Side-chain replacements in a minibinder against a DUF3140 domain-containing protein

The target is a DUF3140 domain-containing protein from Actinomycetes.

Target sequence: MTDHADPGVDMLWEEFHRVVNMSSDELRSWLLTSASGEEGFRSSPDLGVAELGRRVLHVLAKRKGDLTSADVETMNRVVDLVEERRSGAPADAGGRDEWRRELMSVGHDPLRPSGFDSLE

Starting binder sequence: MEKELYDFLQLLKRLYKRGTVTEEELRRVRIRLQELKDEVEGAGHISLNADILWRLVKRLARKIVRLFKEKHPEDEGIQEELREIKEILQ

Backbone model:
Amino acid sequence: MTDHADPGVDMLWEEFHRVVNMSSDELRSWLLTSASGEEGFRSSPDLGVAELGRRVLHVLAKRKGDLTSADVETMNRVVDLVEERRSGAPADAGGRDEWRRELMSVGHDPLRPSGFDSLE
Amino acid sequence: MEKELYDFLQLLKRLYKRGTVTEEELRRVRIRLQELKDEVEGAGHISLNADILWRLVKRLARKIVRLFKEKHPEDEGIQEELREIKEILQ
Repeated sequence: MTDHADPGVDMLWEEFHRVVNMSSDELRSWLLTSASGEEGFRSSPDLGVAELGRRVLHVLAKRKGDLTSADVETMNRVVDLVEERRSGAPADAGGRDEWRRELMSVGHDPLRPSGFDSLE
Repeated sequence: MEKELYDFLQLLKRLYKRGTVTEEELRRVRIRLQELKDEVEGAGHISLNADILWRLVKRLARKIVRLFKEKHPEDEGIQEELREIKEILQ
């Protein structure tokens, strides 16, 4: 199980919480708005991203000691997604709107002061 | 294997926070990264903790490549080491 002898889980947990900079309430509200079709003007985000966002809500409700292998996979996917998308941020305004919306769907608002570039 | 991955991750964090590197330091990073990759891929099975540490190592190494590619655009030695590191991370 996870404890002080598992520094990988500890470090991932810390990285995940630096990356997820939206509260559970904010993320939940955002996902509900996205599902209602209000975002149909642009393009719907990948259904897999919306499901990943719902998994983030589940992880945020847990204590570190209660994480499962599936939770670890969720955290890895979120951190990887955020890194990938922020490394290729689009230059145009329309592309940046879609980019921001996708990141917010997993709990990361790139316009906020971010722990993304922090280590640990 | 876990201790080795953890120690290497700490080294990468120090280099990233410092914000400067030498070609020799990057060469050592490249060599060590390749050694660790070979150990991870040569193992039939690794612990969950080791797998997580390896993913963290790869993620930070990608950040290092991006950062120092921008900071040393005209240093041919540094650019070559960064290119080789990037290949290892594929």

All structures and binding outcomes here are computational estimates, and none has been measured.

1. L9R, in the binder's helix 1, is predicted to strengthen binding over the starting design. Leu9 rests against the target's Met11, and arginine keeps that contact, as its long aliphatic stem allows. Elsewhere, the binder's Arg66 comes to lie against target Glu83, while its Arg59 loses a salt bridge to that same glutamate. These shifts don't clearly explain the gain. The variant becomes the template, meaning the best design so far, on which the next replacement is made.

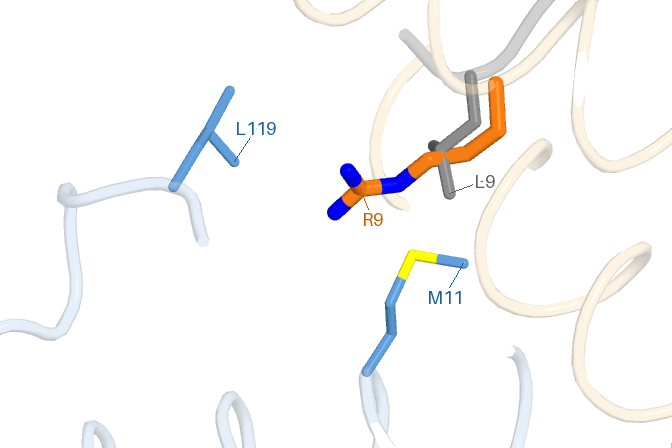
L9R near target Met11 and Leu119, with the old side chain in gray, the new one in orange and the target's residues in blue. Throughout, dashed lines are the polar contacts of just the one model drawn; the text follows the consensus of the predictions, so the two can differ.

2. I52M, in helix 3, makes the modelled interaction much weaker. Ile52 fits against a nonpolar patch formed by the target's Gly8, Val9, Leu12 and Val72. Methionine reaches only Gly8 and Val72, and the binder's Arg66 also comes away from target Glu83. Since methionine is hydrophobic too, shape is the likely issue: a slender, flexible chain seems to cover this patch less well than a compact, branched one. The template keeps Ile52.

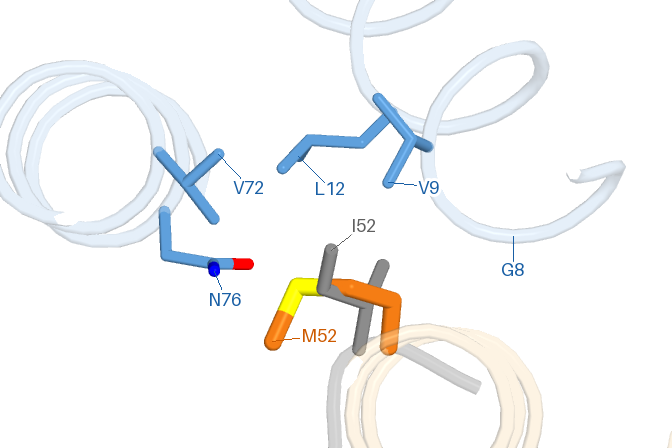
I52M with the target's Gly8, Val9, Leu12, Val72 and Asn76.

3. With D51Y, also in helix 3, computed binding goes up. Asp51 has no lasting contact with the target, whereas tyrosine reaches far enough to hydrogen-bond to target Glu73. The binder's Arg55 also gains a salt bridge to target Asp80. Trading a carboxylate for a hydrogen-bond donor plausibly suits this acidic stretch of target helix, by removing a like charge as well as adding a bond. Tyr51 joins Arg9 in the template.

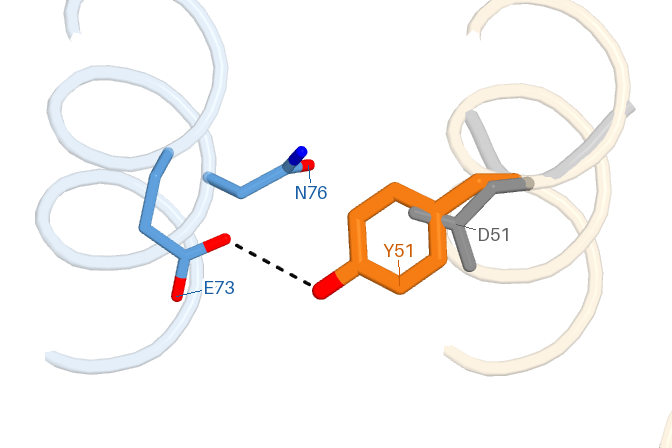
D51Y beside target residues Glu73 and Asn76.

4. E84R leaves predicted binding about where it was. The position lies in the binder's helix 4, and neither glutamate nor arginine engages the target in any consistent way. Even a full charge reversal appears to matter little this far from the interface, so the template stays as it is.

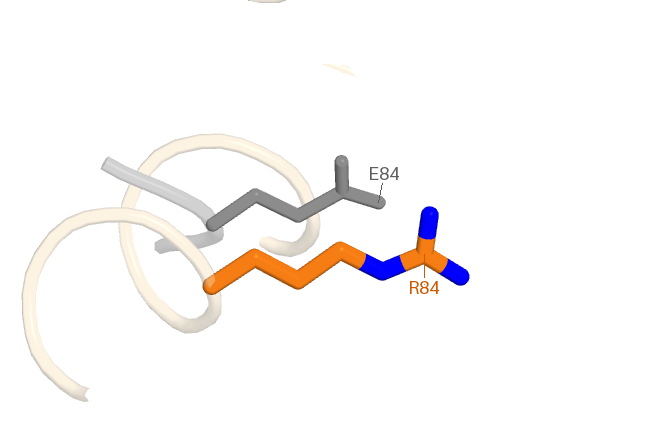
E84R, with no target residue near enough to be drawn.

5. L60A, in helix 3, gives a far better predicted binder. Alanine still touches the target's Leu119, as leucine did, and the changed contacts are elsewhere. The binder's Arg9 now lies against Leu119 and hydrogen-bonds to the backbone of target Glu120, though it also approaches the like charge of target Arg18. Binder Lys13 gives up its own bond to that backbone, and binder Arg62 loses its salt bridge to target Glu83. One reading is that the smaller side chain lets the target's C-terminal tail settle more comfortably against helices 1 and 3. Ala60 is carried forward.

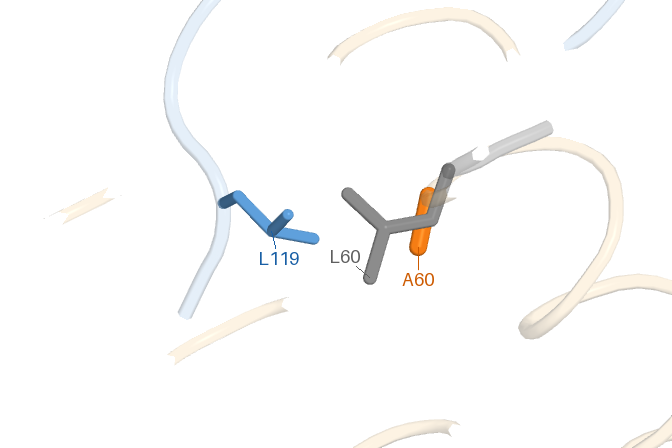
L60A next to the target's Leu119.

6. R55V makes the design less likely to bind, by the model. From helix 3, Arg55 forms salt bridges with the target's Glu73 and Asp80 and lies along Asn76. Valine only grazes Asn76, and the hydrogen bond from binder Tyr51 to Glu73 disappears too. New contacts from binder Leu56 to target Gly8 and from binder Arg62 to target Glu83 evidently don't compensate. A short, nonpolar branch is probably a poor match for this polar surface, and the template retains Arg55.

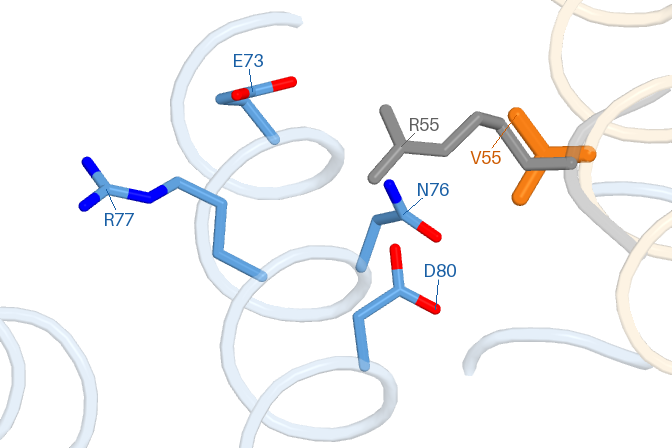
R55V facing target Glu73, Asn76, Arg77 and Asp80.

7. Computed binding goes down with L56H, in the middle of helix 3. Leu56 sits against the target's Met11. Histidine keeps that contact, extends to Gly8 and Leu12, and hydrogen-bonds to their backbone, while the binder's Arg9 slips off target Leu119. Added contacts need not mean a better fit: burying a polar ring among these nonpolar residues may cost more than its hydrogen bonds repay. The replacement is dropped.

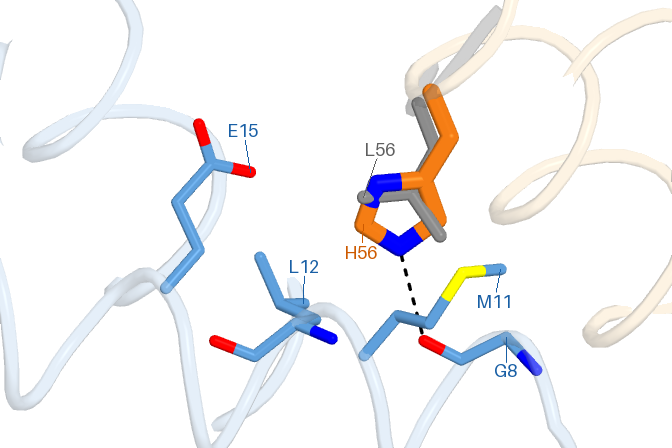
L56H among the target's Gly8, Met11, Leu12 and Glu15.

8. L56R, at the same position, is predicted to weaken binding severely. The model cannot place this variant on the target with any confidence, so there are no new contacts to compare with leucine's hold on target Met11. A long, charged side chain presumably fits badly in a largely nonpolar space, but that is an inference from chemistry alone. Leu56 stays.

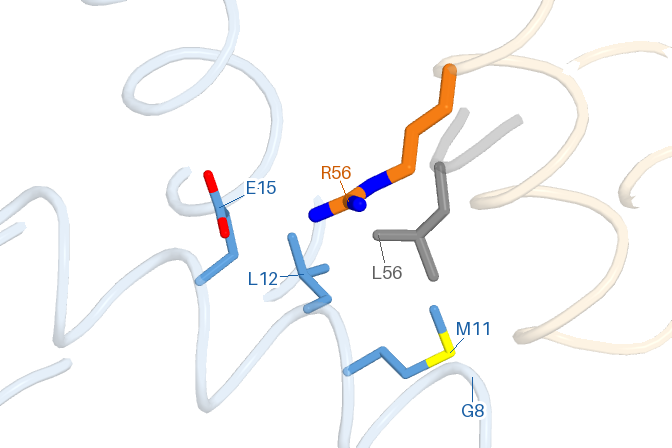
L56R shown with target Gly8, Met11, Leu12 and Glu15.

9. R66H, farther along helix 3, makes no appreciable difference to the modelled interaction. Arg66 leans on the target's Ser87, while histidine finds no regular partner. Nearby, target Glu83 exchanges its salt bridge with binder Lys63 for one with binder Arg62. The Ser87 contact looks dispensable, and neighbouring basic residues may be able to stand in for each other here. The template is unchanged.

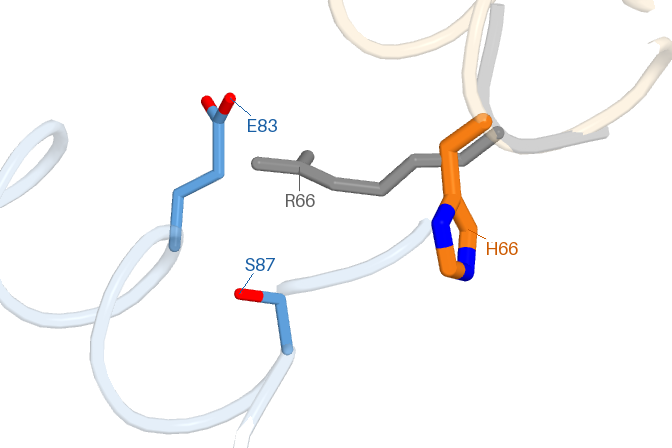
R66H near the target's Glu83 and Ser87.

10. R59N produces a much poorer predicted binder. Arg59 reaches from helix 3 to form salt bridges with the target's Glu15 and Asp80, hydrogen-bond to Asn76 and lie against Val79. Asparagine offers only a hydrogen bond to Asp80 and contact with Glu83. The binder's Leu48 also leaves target Ser69 and Val72, and extra packing by binder Tyr16 and Leu56 fails to offset the losses. Arginine's length and charge seem to be what lets it span these acidic groups, and it remains in the template.

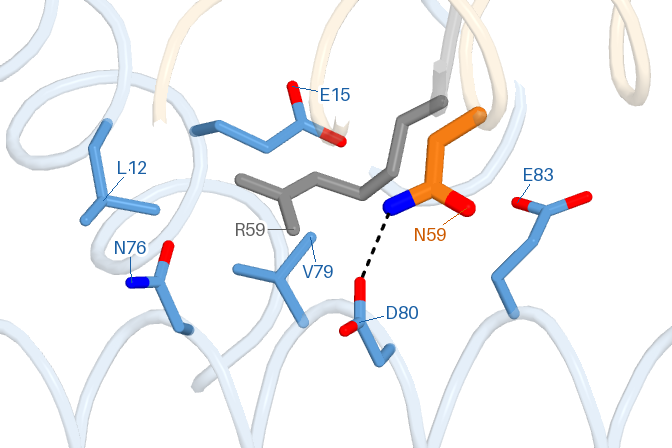
R59N with target Leu12, Glu15, Asn76, Val79, Asp80 and Glu83.

11. With R55N, the design is about as likely to bind as the template, by the model. Asparagine gives up the salt bridges to target Glu73 and Asp80 but stays against Asn76. Meanwhile, binder Tyr51 gains contact with target Val72, and binder Lys63 with target Asp117. Set beside trial 6, this suggests that charge is not essential at position 55. Valine's drawback may instead be its nonpolar character, its poor contact with Asn76 or the loss of Tyr51's hydrogen bond. Asn55 is not adopted.

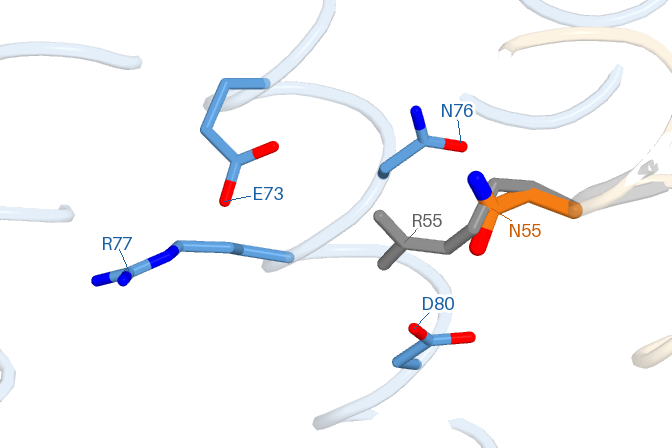
R55N opposite the target's Glu73, Asn76, Arg77 and Asp80.

12. Computed binding holds roughly steady with Y6L in helix 1. Tyr6 covers the target's Pro7 and Met11, whereas leucine touches Met11 alone, and the binder's Arg9 loses contact with target Leu119. A hydrophobic side chain on Met11 appears to be enough here, with little owed to the aromatic ring. The template keeps Tyr6.

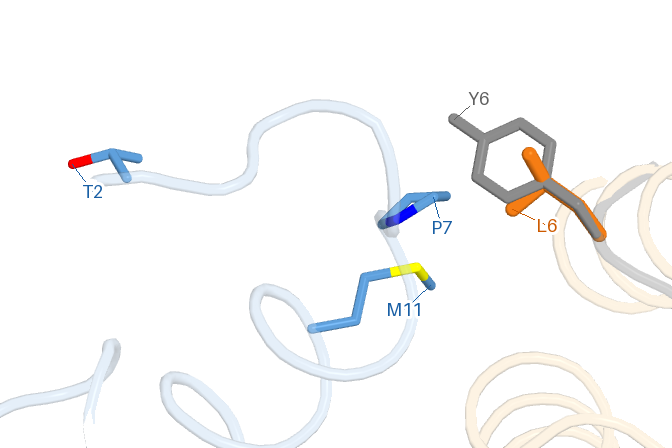
Y6L alongside target Thr2, Pro7 and Met11.

13. R83K is predicted to be essentially neutral for binding. It exchanges one positive side chain for another in helix 4, and neither makes sustained contact with the target. As with the neighbouring position in trial 4, there seems to be little at stake for the interface, and the replacement is not kept.

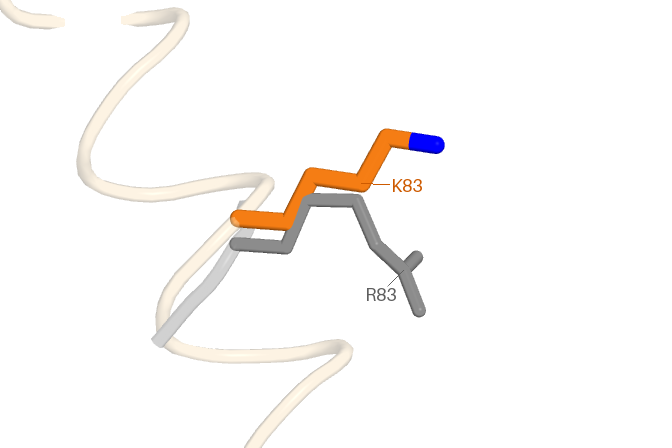
R83K, where no target residue lies close enough to be shown.

14. The modelled interaction gets weaker with Y16I, in helix 1. Tyr16 hydrogen-bonds to the backbone of target Asp117 and rests on Leu119. Isoleucine, which has no hydroxyl, makes neither contact and touches Glu120 instead. The binder's Arg9 also loses its hold on Leu119 and the Glu120 backbone. The tyrosine probably helps position the target's tail for other binder residues, so its removal is felt beyond its own site. Tyr16 is retained.

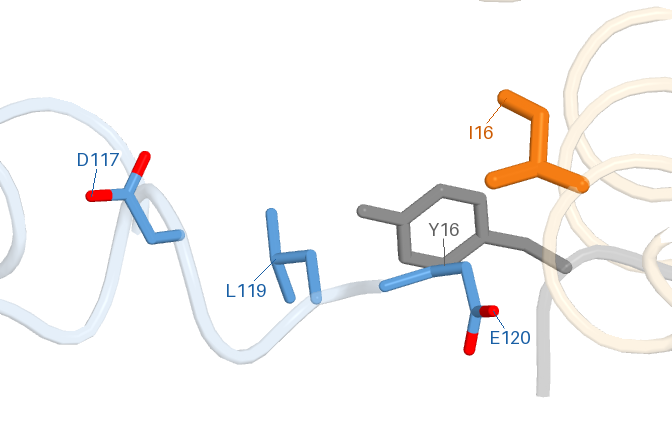
Y16I with the target's Asp117, Leu119 and Glu120.

15. R66N is neither a better nor a poorer predicted binder than the template. Asparagine loses arginine's contact with target Ser87 and forms nothing lasting in its place. This agrees with the histidine in trial 9 and suggests that this outlying helix 3 position contributes little. Arg66 stays.

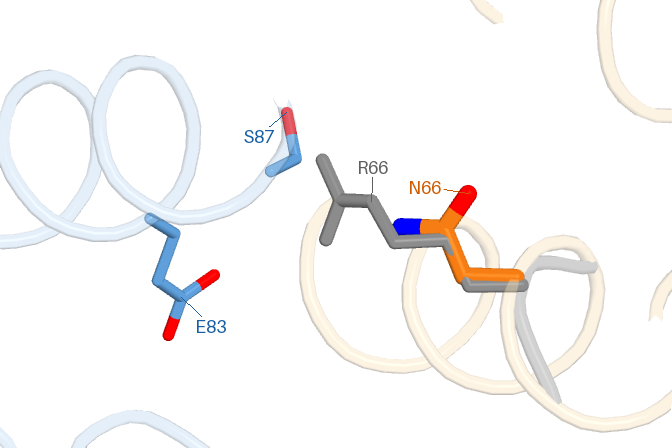
R66N shown with target Glu83 and Ser87.

16. L12Y, in the binder's helix 1, has little effect on computed binding. Leucine and tyrosine alike only brush the target's Leu119, so the larger ring adds no real packing. Binder Lys17 loses its salt bridge to target Glu120, while binder Glu2 is no longer close to the like charge of target Asp6. Those changes may offset each other, or each may be minor. The template keeps its leucine.

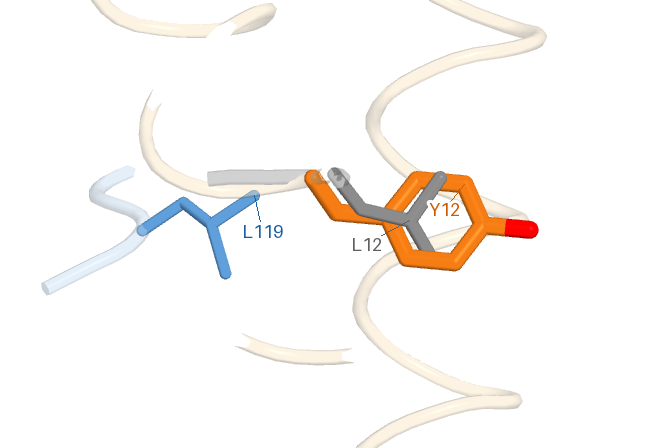
The binder's L12Y beside target Leu119.

17. I52L is predicted to weaken binding. Leucine preserves isoleucine's contacts with the target's Gly8, Val9 and Val72 but misses Leu12. In addition, binder Leu48 comes off target Ser69 and Val72, and binder Arg62 loses its salt bridge to target Asp80. The penalty is smaller than for methionine, which misses Val9 as well. Leucine and isoleucine are isomers, so the placement of the branch appears to matter on this patch. Ile52 remains.

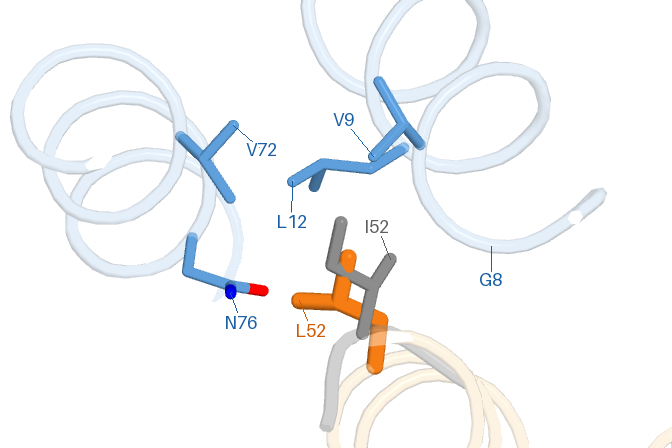
I52L against target Gly8, Val9, Leu12, Val72 and Asn76.

18. L56Q leaves the design far less likely to bind, by the model. Glutamine keeps leucine's contact with target Met11 and adds a hydrogen bond to the backbone of Gly8, but binder Arg9 parts from target Leu119 and binder Leu48 from target Ser69. As with histidine and arginine, the likely problem is a polar group in a site better suited to hydrocarbon. The replacement is rejected.

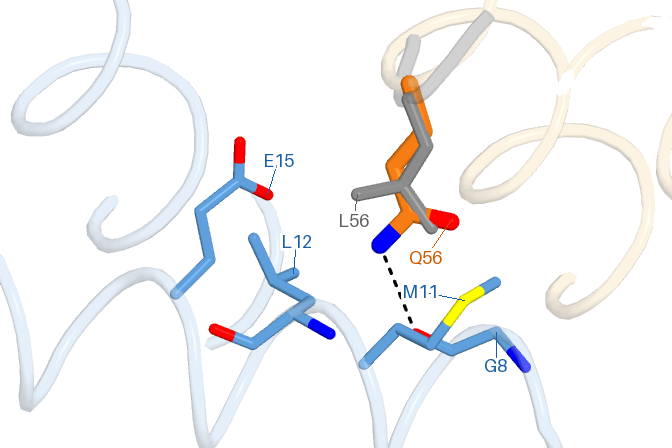
L56Q with the target's Gly8, Met11, Leu12 and Glu15.

The best design overall is the template from trial 5, which carries L9R, D51Y and L60A and is a far better predicted binder than the start.

Final binder sequence: MEKELYDFRQLLKRLYKRGTVTEEELRRVRIRLQELKDEVEGAGHISLNAYILWRLVKRAARKIVRLFKEKHPEDEGIQEELREIKEILQ

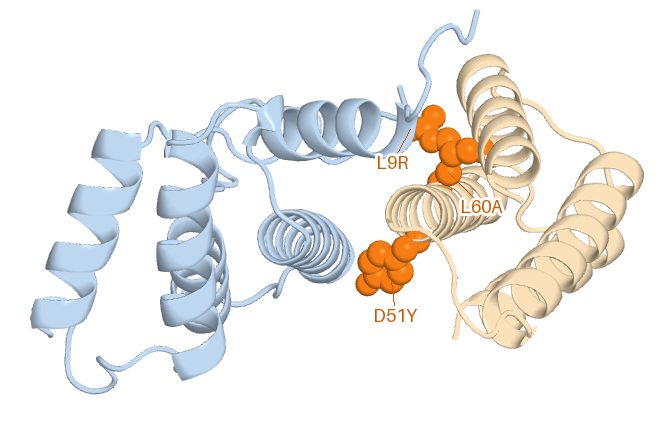
The whole final complex, with the target in pale blue, the binder in pale orange and the side chains that differ from the start as orange spheres.

Against this target, the predictions favor a binder whose helix 3 combines closely fitted nonpolar residues with polar ones facing the target's acids. They prefer isoleucine at binder position 52, on the target's Gly8, Val9, Leu12 and Val72, and leucine at 56, on Met11. For the acidic surface, they favor arginine at 59 to link target Glu15 and Asp80, tyrosine at 51 to reach Glu73, and a polar residue at 55, either arginine or asparagine, against Asn76.

Around the target's tail, from Asp117 to Glu120, the model favors a small alanine at binder position 60, together with arginine at 9 and tyrosine at 16. Binder positions 6, 12, 66, 83 and 84 tolerate the replacements tried, with no predicted gain. The choices to avoid, by these predictions, are polar or charged side chains at 56, methionine or leucine at 52, a short neutral residue at 59, valine at 55, isoleucine at 16 and leucine's bulk at 60.